Client: Which surface of the target does this minibinder cover? The target is a carrier domain-containing protein from Hyphomicrobiales.

Target sequence: MVQAHPTSLATPPDTRADTLSEALTRILGGILAAKGGLPDDVDLSTATFTSLDFNSVDYLEFVLNAEADLNLDIPDEAVLDPSLCSVATWAAWLAAHADELATPAIGSAGA

Starting binder: SNERERRFRRLVRKLTRLMKRLLEEIKRLKAREEEEEEEEEEEIEEKKKKIKIAIPILIPIFDDLSKEYGDNEELEEIHELLMEAIKLA

Modelled complex:
Amino acid sequence: MVQAHPTSLATPPDTRADTLSEALTRILGGILAAKGGLPDDVDLSTATFTSLDFNSVDYLEFVLNAEADLNLDIPDEAVLDPSLCSVATWAAWLAAHADELATPAIGSAGA
Amino acid sequence: SNERERRFRRLVRKLTRLMKRLLEEIKRLKAREEEEEEEEEEEIEEKKKKIKIAIPILIPIFDDLSKEYGDNEELEEIHELLMEAIKLA
Repeated sequence: MVQAHPTSLATPPDTRADTLSEALTRILGGILAAKGGLPDDVDLSTATFTSLDFNSVDYLEFVLNAEADLNLDIPDEAVLDPSLCSVATWAAWLAAHADELATPAIGSAGA
Repeated sequence: SNERERRFRRLVRKLTRLMKRLLEEIKRLKAREEEEEEEEEEEIEEKKKKIKIAIPILIPIFDDLSKEYGDNEELEEIHELLMEAIKLA
């Protein structure tokens, strides 16, 4: 009997939340930079939105940009869920629901 | 600018859809309140809690958007939807 120890060259496939967190952090950073700049000593992936210069319109824009950049259809129940209050909580939620939310990518969406 | 107008249209379209869907859910819930099954009563109460949480989230979105863009017809429509949701909830 031969046992081969597989060599890992990449992160496990189920680190989807980390990948999403990186993308959402970039989206949050872009909104903050447009308003007046990034905070210096803040981890944007874990900071609550209320701890940032980030008002309710910015939040709605964050959701819209996440849908566009990630090609997702975020349901109203997530947009209106106060527990989704940071990039980290959003990334975890999206990772759990990503397969259900993907917008069809094939060209003819037709009537 | 065109970017400012495009940003406004994206935000208004999303907020209008959120408001219309919330209002339809409130109306569905009120129609279901006439049923007297215990399991439906528990489900109805959970949905009422979600609506009570949703309205305070939507109010500042409308307020901040109105402050940023001023008066227009689309914001007046959203305001009417919000007032109806508050009244019915």

Consultant: A mostly helical face, where the target's hydrophobic V57, L60, L64, V79 and L80 lie among acidic residues such as E61, E67 and D76. The binder's first helix runs across it with R7, R10, L11, K14, L18 and R21, while its second meets the target's S56, V57, L80 and P82. All structures and outcomes here are model predictions, untested by experiment.

Client: What happens if the binder takes R10F, L11H and L18E?

Consultant: Predicted affinity falls sharply. All three sit in the first helix. R10 normally hydrogen-bonds to the target's N65 and L64 backbone, L11 nestles against the target's V57, L60, E61 and L64, and L18 meets its D76 and V79. The variant has no reliable pose, and the changes cannot be judged separately.

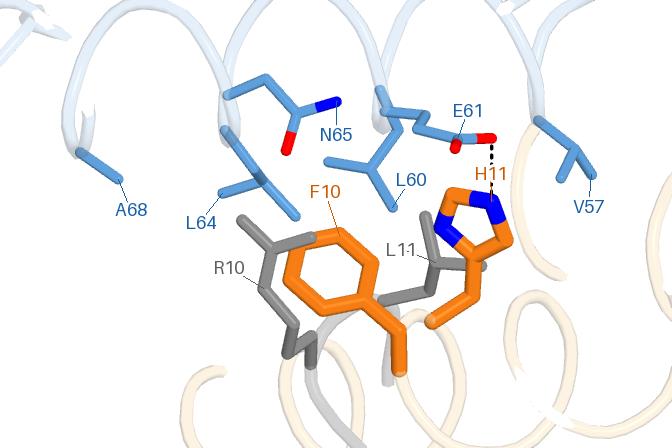
L11H and R10F near the target's V57, L60, E61, L64 and N65, with old side chains gray, new ones orange and target residues blue. Dashes in these pictures mark polar contacts in a single prediction; the discussion ignores those that don't recur across predictions.

Client: What about E36G with A54F?

Consultant: The pair is predicted to be beneficial and gives us a new working design. Binder position 36 lies in a loop, with no lasting target contact either way. Position 54, in the second helix, touches the target's L80 before and after. A phenyl ring plausibly covers that leucine better than a methyl group, though the glycine may contribute too.

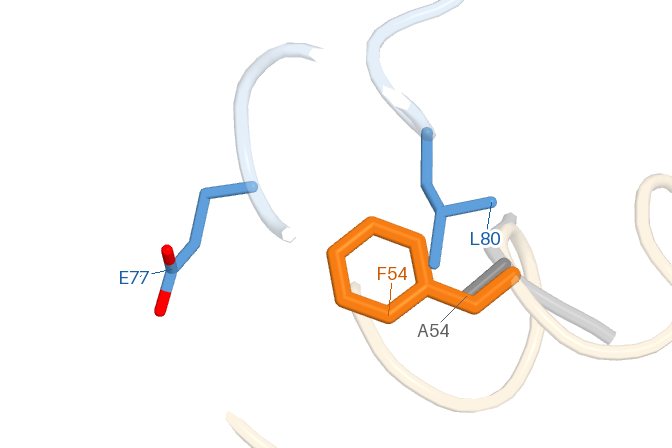
A54F beside the target's E77 and L80.

Client: And K14E, L18F and L58F on top of that?

Consultant: They are expected to hurt badly. The binder's K14 lies along the target's L60 and L64 and forms a salt bridge with its E67, which glutamate would probably repel. The new rings replace leucines touching the target's D76 and L80. With no dependable pose, the charge reversal is only one suspect.

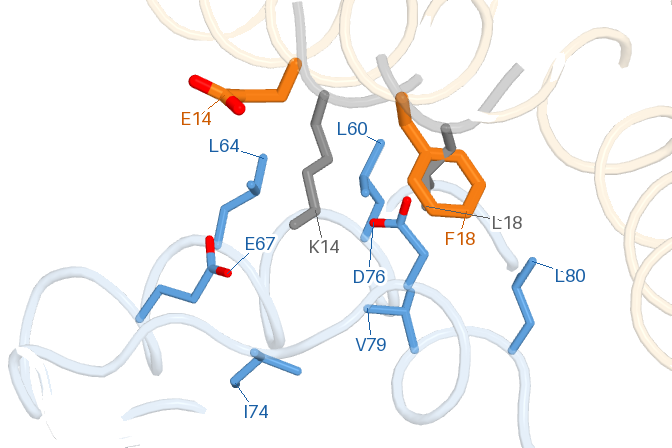
K14E and L18F with the target's L60, L64, E67, D76, V79 and L80.

Client: How do R10L and F54E fare?

Consultant: This design is predicted to be strongly deleterious. Leucine at binder position 10 loses the arginine's hydrogen bonds and only grazes the target's L64. The binder's E54 still reaches the target's L80, but a carboxylate is a poor partner for leucine. Either change could be responsible.

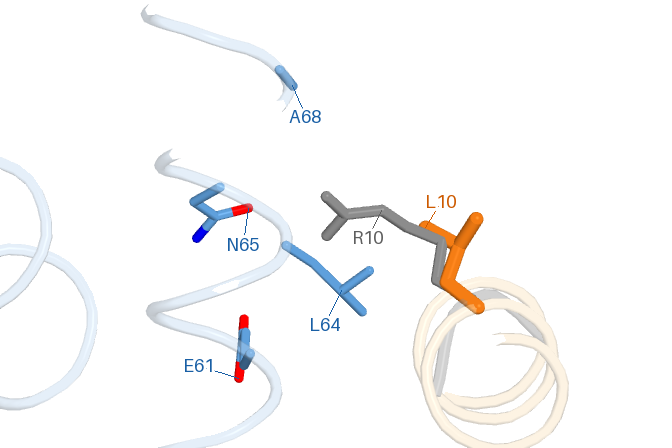
R10L near the target's E61, L64 and N65.

Client: Suppose we make L18V and L65W.

Consultant: Predicted affinity drops steeply. Valine shortens the binder side chain facing the target's D76, while tryptophan greatly enlarges the one in the second helix that rests against the target's V57. A gap or crowding is conceivable, but the pose is too uncertain to tell.

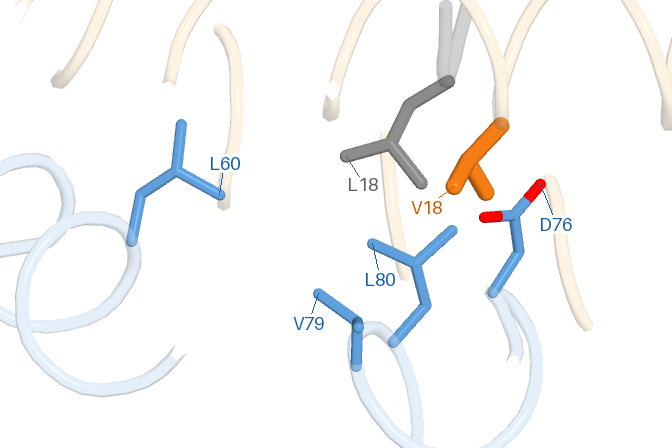
L18V, laid onto the working design's pose, with the target's L60, D76, V79 and L80.

Client: What do R10L and I61L do together?

Consultant: They are expected to hurt a great deal. In the second helix, binder position 61 extends its contact from the target's S56 to V57 and L60 as well, and the binder's K14 gains a hydrogen bond to the target's I74 backbone. But position 10 again loses its hydrogen bonds, which may outweigh those gains.

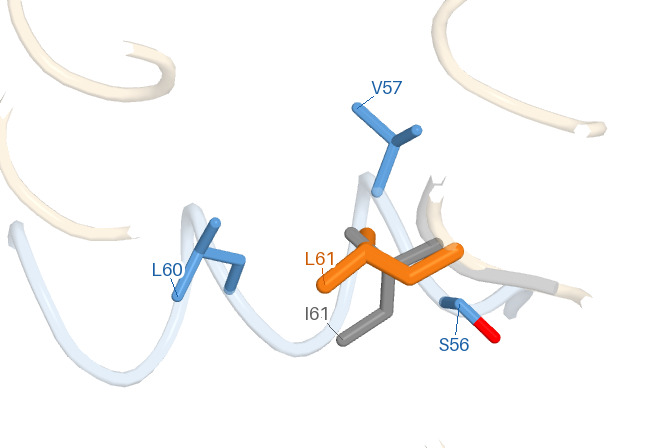
I61L against the target's S56, V57 and L60.

Client: And L18E alone?

Consultant: It is predicted to be severely deleterious. The binder's leucine lies against the target's D76, so glutamate would bring like charges together beside the greasy V79 and L80. That explanation is an inference, since no credible pose emerges, but this single change is enough to upset the modelled complex.

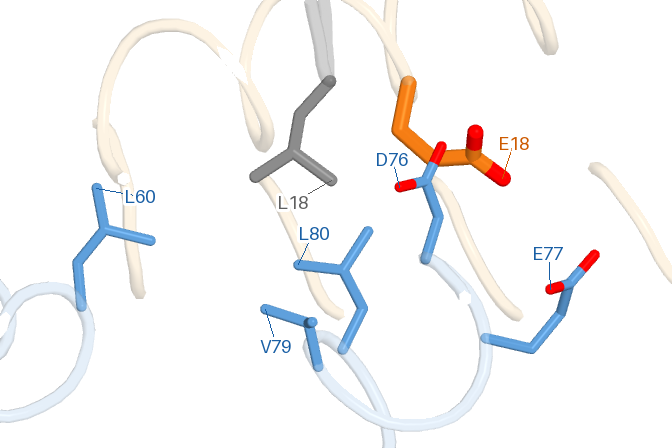
L18E, laid onto the working design's pose, near the target's D76, E77, V79 and L80.

Client: What about K14M with I57Y?

Consultant: Predicted affinity falls a long way. Methionine resembles the stem of the binder's K14 but cannot form its salt bridge with the target's E67. Tyrosine puts a bulky ring where the binder's I57, in the second helix, meets the target's L80. No pose is trustworthy, so the cause stays open.

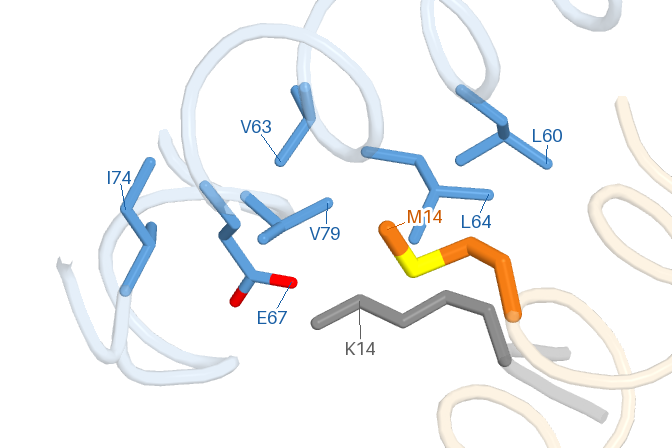
K14M among the target's L60, V63, L64 and E67.

Client: How does L11M do?

Consultant: It is expected to hurt substantially. Methionine touches the same target residues as leucine: V57, L60, E61 and L64. Its neighbours shift, however. The binder's R10 loses its bond to the target's N65, and the binder's K14 leaves the target's L60 while bonding to the I74 backbone. The longer side chain may disturb how the first helix seats.

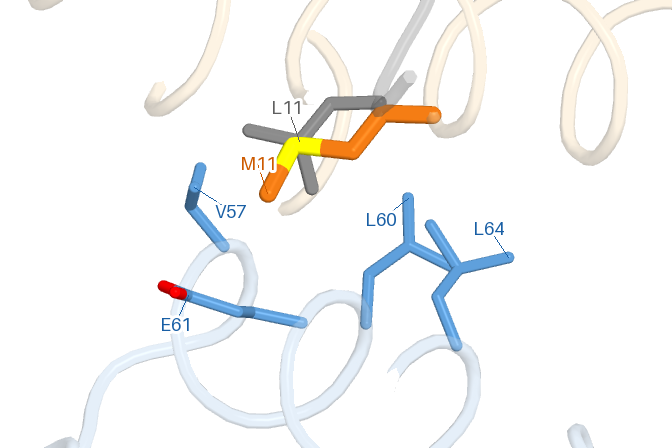
L11M facing the target's V57, L60, E61 and L64.

Client: What of R10K and L15F?

Consultant: The combination is predicted to be highly deleterious. Lysine keeps the charge at binder position 10, yet loses the hydrogen bonds and scarcely reaches the target's L64. Position 15, also in the first helix, only brushes the target's L60 with either residue, and the binder's F54 gains contact with the target's E77. Arginine's reach and branched tip may matter more than charge, though L15F could share the blame.

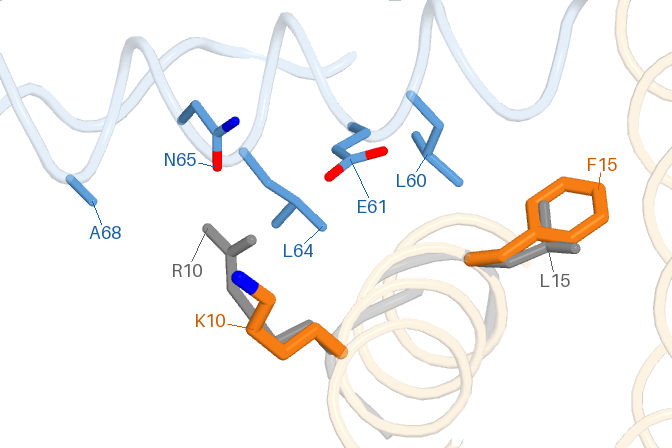
R10K and L15F near the target's L60, L64 and N65.

Client: And R10F by itself?

Consultant: Predicted affinity plunges, and no convincing pose remains. A phenyl ring cannot donate arginine's hydrogen bonds to the target's N65 and L64 backbone. Every replacement tried at binder position 10 fits the idea that those bonds anchor the helix, and here no other change clouds the result.

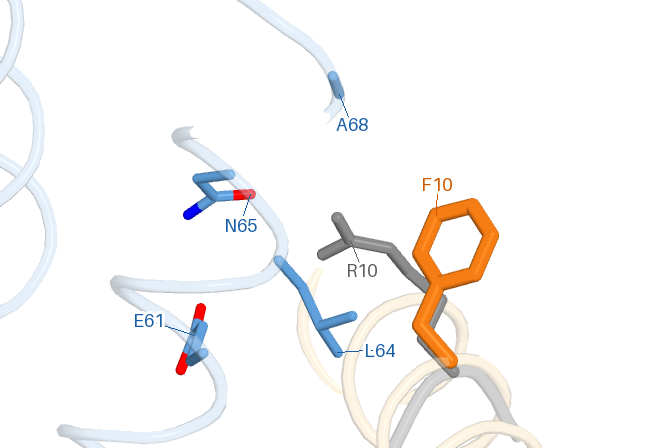
R10F beside the target's E61, L64, N65 and A68.

Client: What happens with E68T?

Consultant: It is expected to hurt considerably. The binder's E68, in the second helix, just skims the target's V57, and threonine makes no lasting contact. The binder's L11 also loses the target's V57, while its F54 picks up the target's E77. These small shifts do not really explain so large an effect.

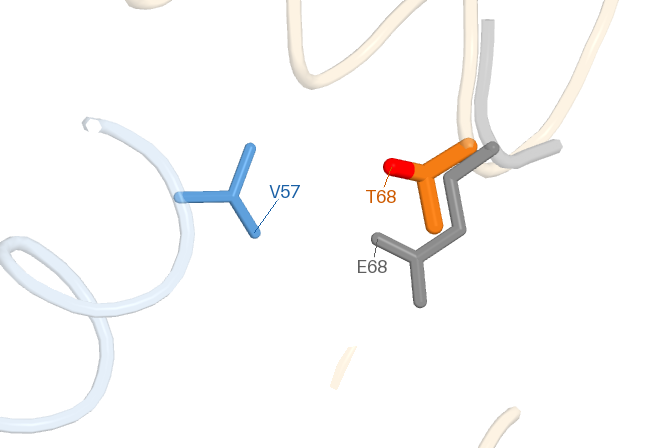
E68T near the target's V57.

Client: What about D64Q?

Consultant: Predicted affinity rises, and this becomes the working design. The binder's D64, in the second helix, touches the target's N55 and hydrogen-bonds to its S56. Glutamine gives up that bonding and lies against the target's N55 and V57, while the binder's F54 reaches the target's E77. Removing a negative charge near an acidic surface may help, as may the contact with valine.

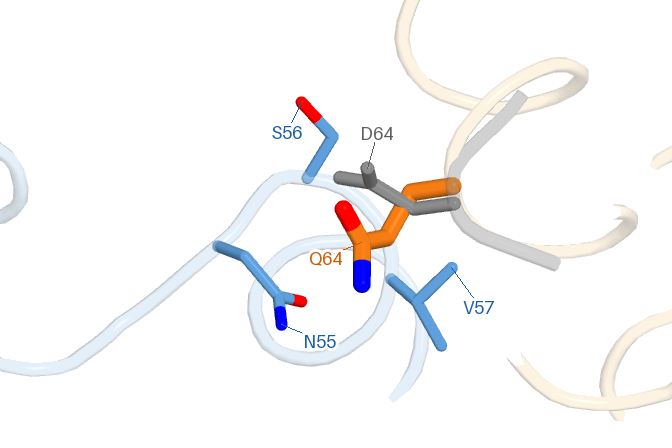
D64Q with the target's N55, S56 and V57.

Client: And E41P, P60Q and Q64D together?

Consultant: They are predicted to be beneficial, and the working design now carries all three. Within the second helix, binder position 60 goes from hardly touching the target's S56 to making a backbone hydrogen bond with it, perhaps because removing proline frees a backbone amide and relaxes the helix. The restored D64 bonds to that serine again, though the binder's I57 loses the target's P82. Position 41 makes no lasting target contact. Since the return to aspartate undoes a favorable change, the gain probably involves P60Q, E41P or both.

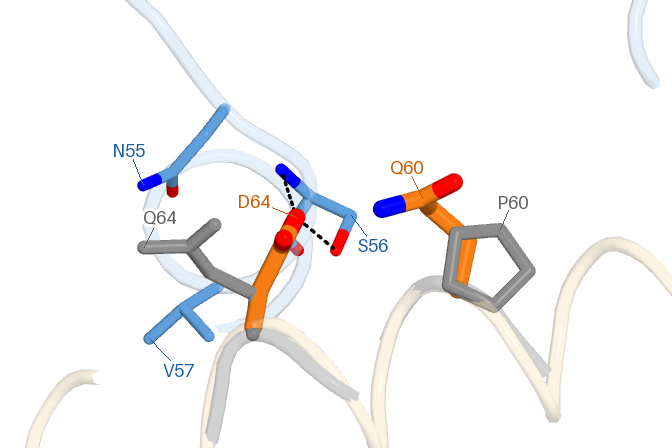
Q64D and P60Q beside the target's N55, S56 and V57.

Client: How about K50R with F54W?

Consultant: The pair is predicted to be neutral, so it is not kept. In the second helix, arginine loses the salt bridge from the binder's K50 to the target's E77, while tryptophan covers the target's E77 and L80 as phenylalanine does. The binder's R17 gains salt bridges to the target's D73 and D76, and its L18 reaches the target's L80. Gains and losses may cancel.

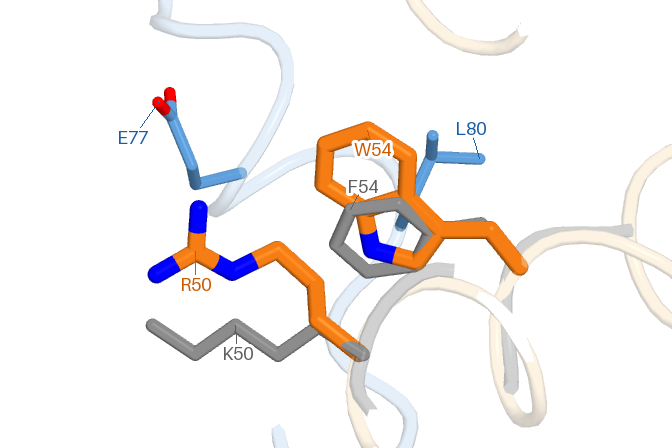
F54W and K50R near the target's E77 and L80.

Client: And N2A?

Consultant: Predicted affinity is essentially unchanged, and the working design stands. This position begins the binder's first helix, and neither side chain makes lasting contact with the target.

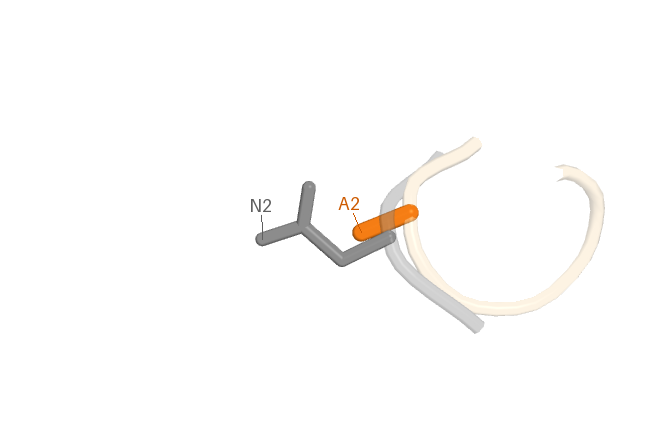
N2A, with no target residue close enough to be drawn.

Client: What do R7K, R17A and L65Y do?

Consultant: Together they are expected to hurt heavily. The binder's R7, in the first helix, bridges the target's D58 and E61, whereas lysine holds only E61. Position 17 has no lasting contact either way. Tyrosine at binder position 65 reaches the target's L60 as well as V57, but the binder's L11 trades the target's V57 for L64, and its Q60 loses the bond to the target's S56. Both the lost bridge and crowding by the ring are plausible causes.

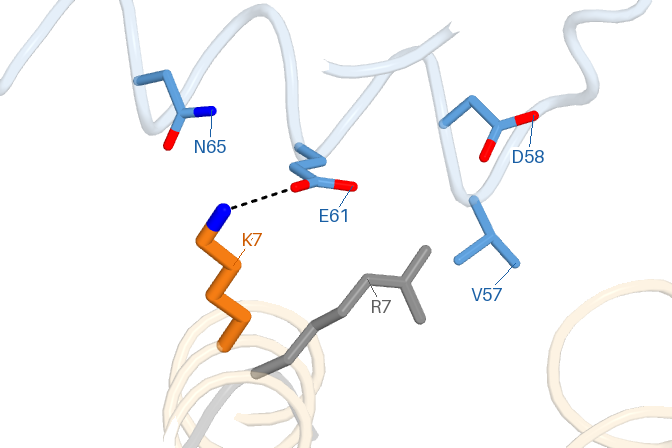
R7K with the target's V57, D58, E61 and N65.

Client: What about K14F and R21A?

Consultant: That design is predicted to be deleterious. The ring at binder position 14 touches the target's V63 and V79 as well as L60 and L64, but forfeits the salt bridge to its E67. Alanine at 21 drops the bridge to the target's D76, although the binder's R17 forms one instead. The binder's L18 and I61 gain hydrophobic contacts too, so extra greasy contact apparently does not repay the lost charge pairs.

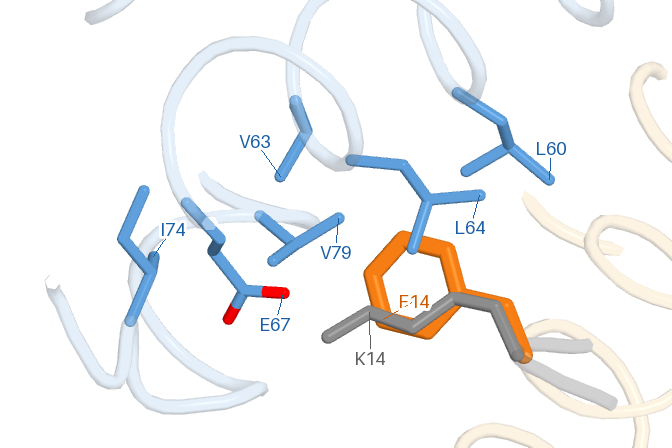
K14F among the target's L60, V63, L64, E67 and V79.

Client: And L11V, R21N and D64N?

Consultant: The set is predicted to be neutral and is not carried forward. Valine at binder position 11 keeps the target's V57 and L60 but lets go of E61. The binder's N21 hydrogen-bonds to the target's D76 in place of a salt bridge, and its N64 still bonds to the target's S56. The binder's L18, Q60 and I61 gain contact with the target's L80, S56 and L60 respectively, which may compensate.

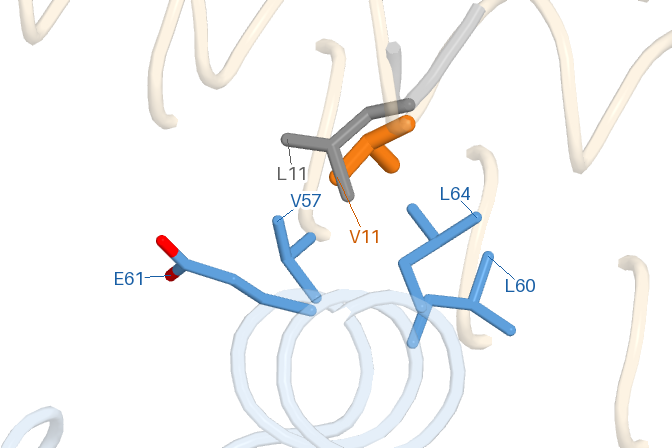
L11V facing the target's V57, L60, E61 and L64.

Client: Which design comes out best overall?

Consultant: The one carrying E36G, E41P, A54F and P60Q, with position 64 back at aspartate. Its modelled interface is confident, and its predicted affinity is far above that of the starting binder.

Its sequence is: SNERERRFRRLVRKLTRLMKRLLEEIKRLKAREEEGEEEEPEEIEEKKKKIKIFIPILIQIFDDLSKEYGDNEELEEIHELLMEAIKLA

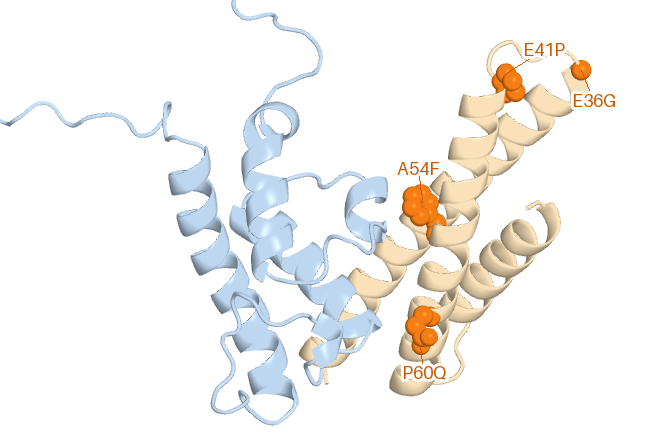
The whole final complex, with the target pale blue, the binder pale orange and side chains that differ from the start as orange spheres.

Client: So what does this target want from a binder?

Consultant: The predictions favor hydrophobic contact bordered by positive and hydrogen-bonding side chains. On the first helix, the clearest cases are arginine at 10 for the target's N65 and L64 backbone, a compact aliphatic residue at 11 for its V57 and L60, and leucine at 18 beside its D76. Changes made in combination also support R7 for the target's D58 and E61, K14 for its E67, and a hydrogen-bond donor at 21 for its D76.

On the second helix, the favored pattern is an aromatic residue at 54 joining the binder's I57 and L58 around the target's L80, leucine at 65 against its V57, and polar residues at 60 and 64 near its N55 and S56. The binder's E68 is best retained, for unclear reasons.

The predictions argue against glutamate at 18, methionine at 11 and replacing arginine at 10. More tentatively, they discourage glutamate at 14 or 54, large rings at 65, and trading salt bridges for greasy contact.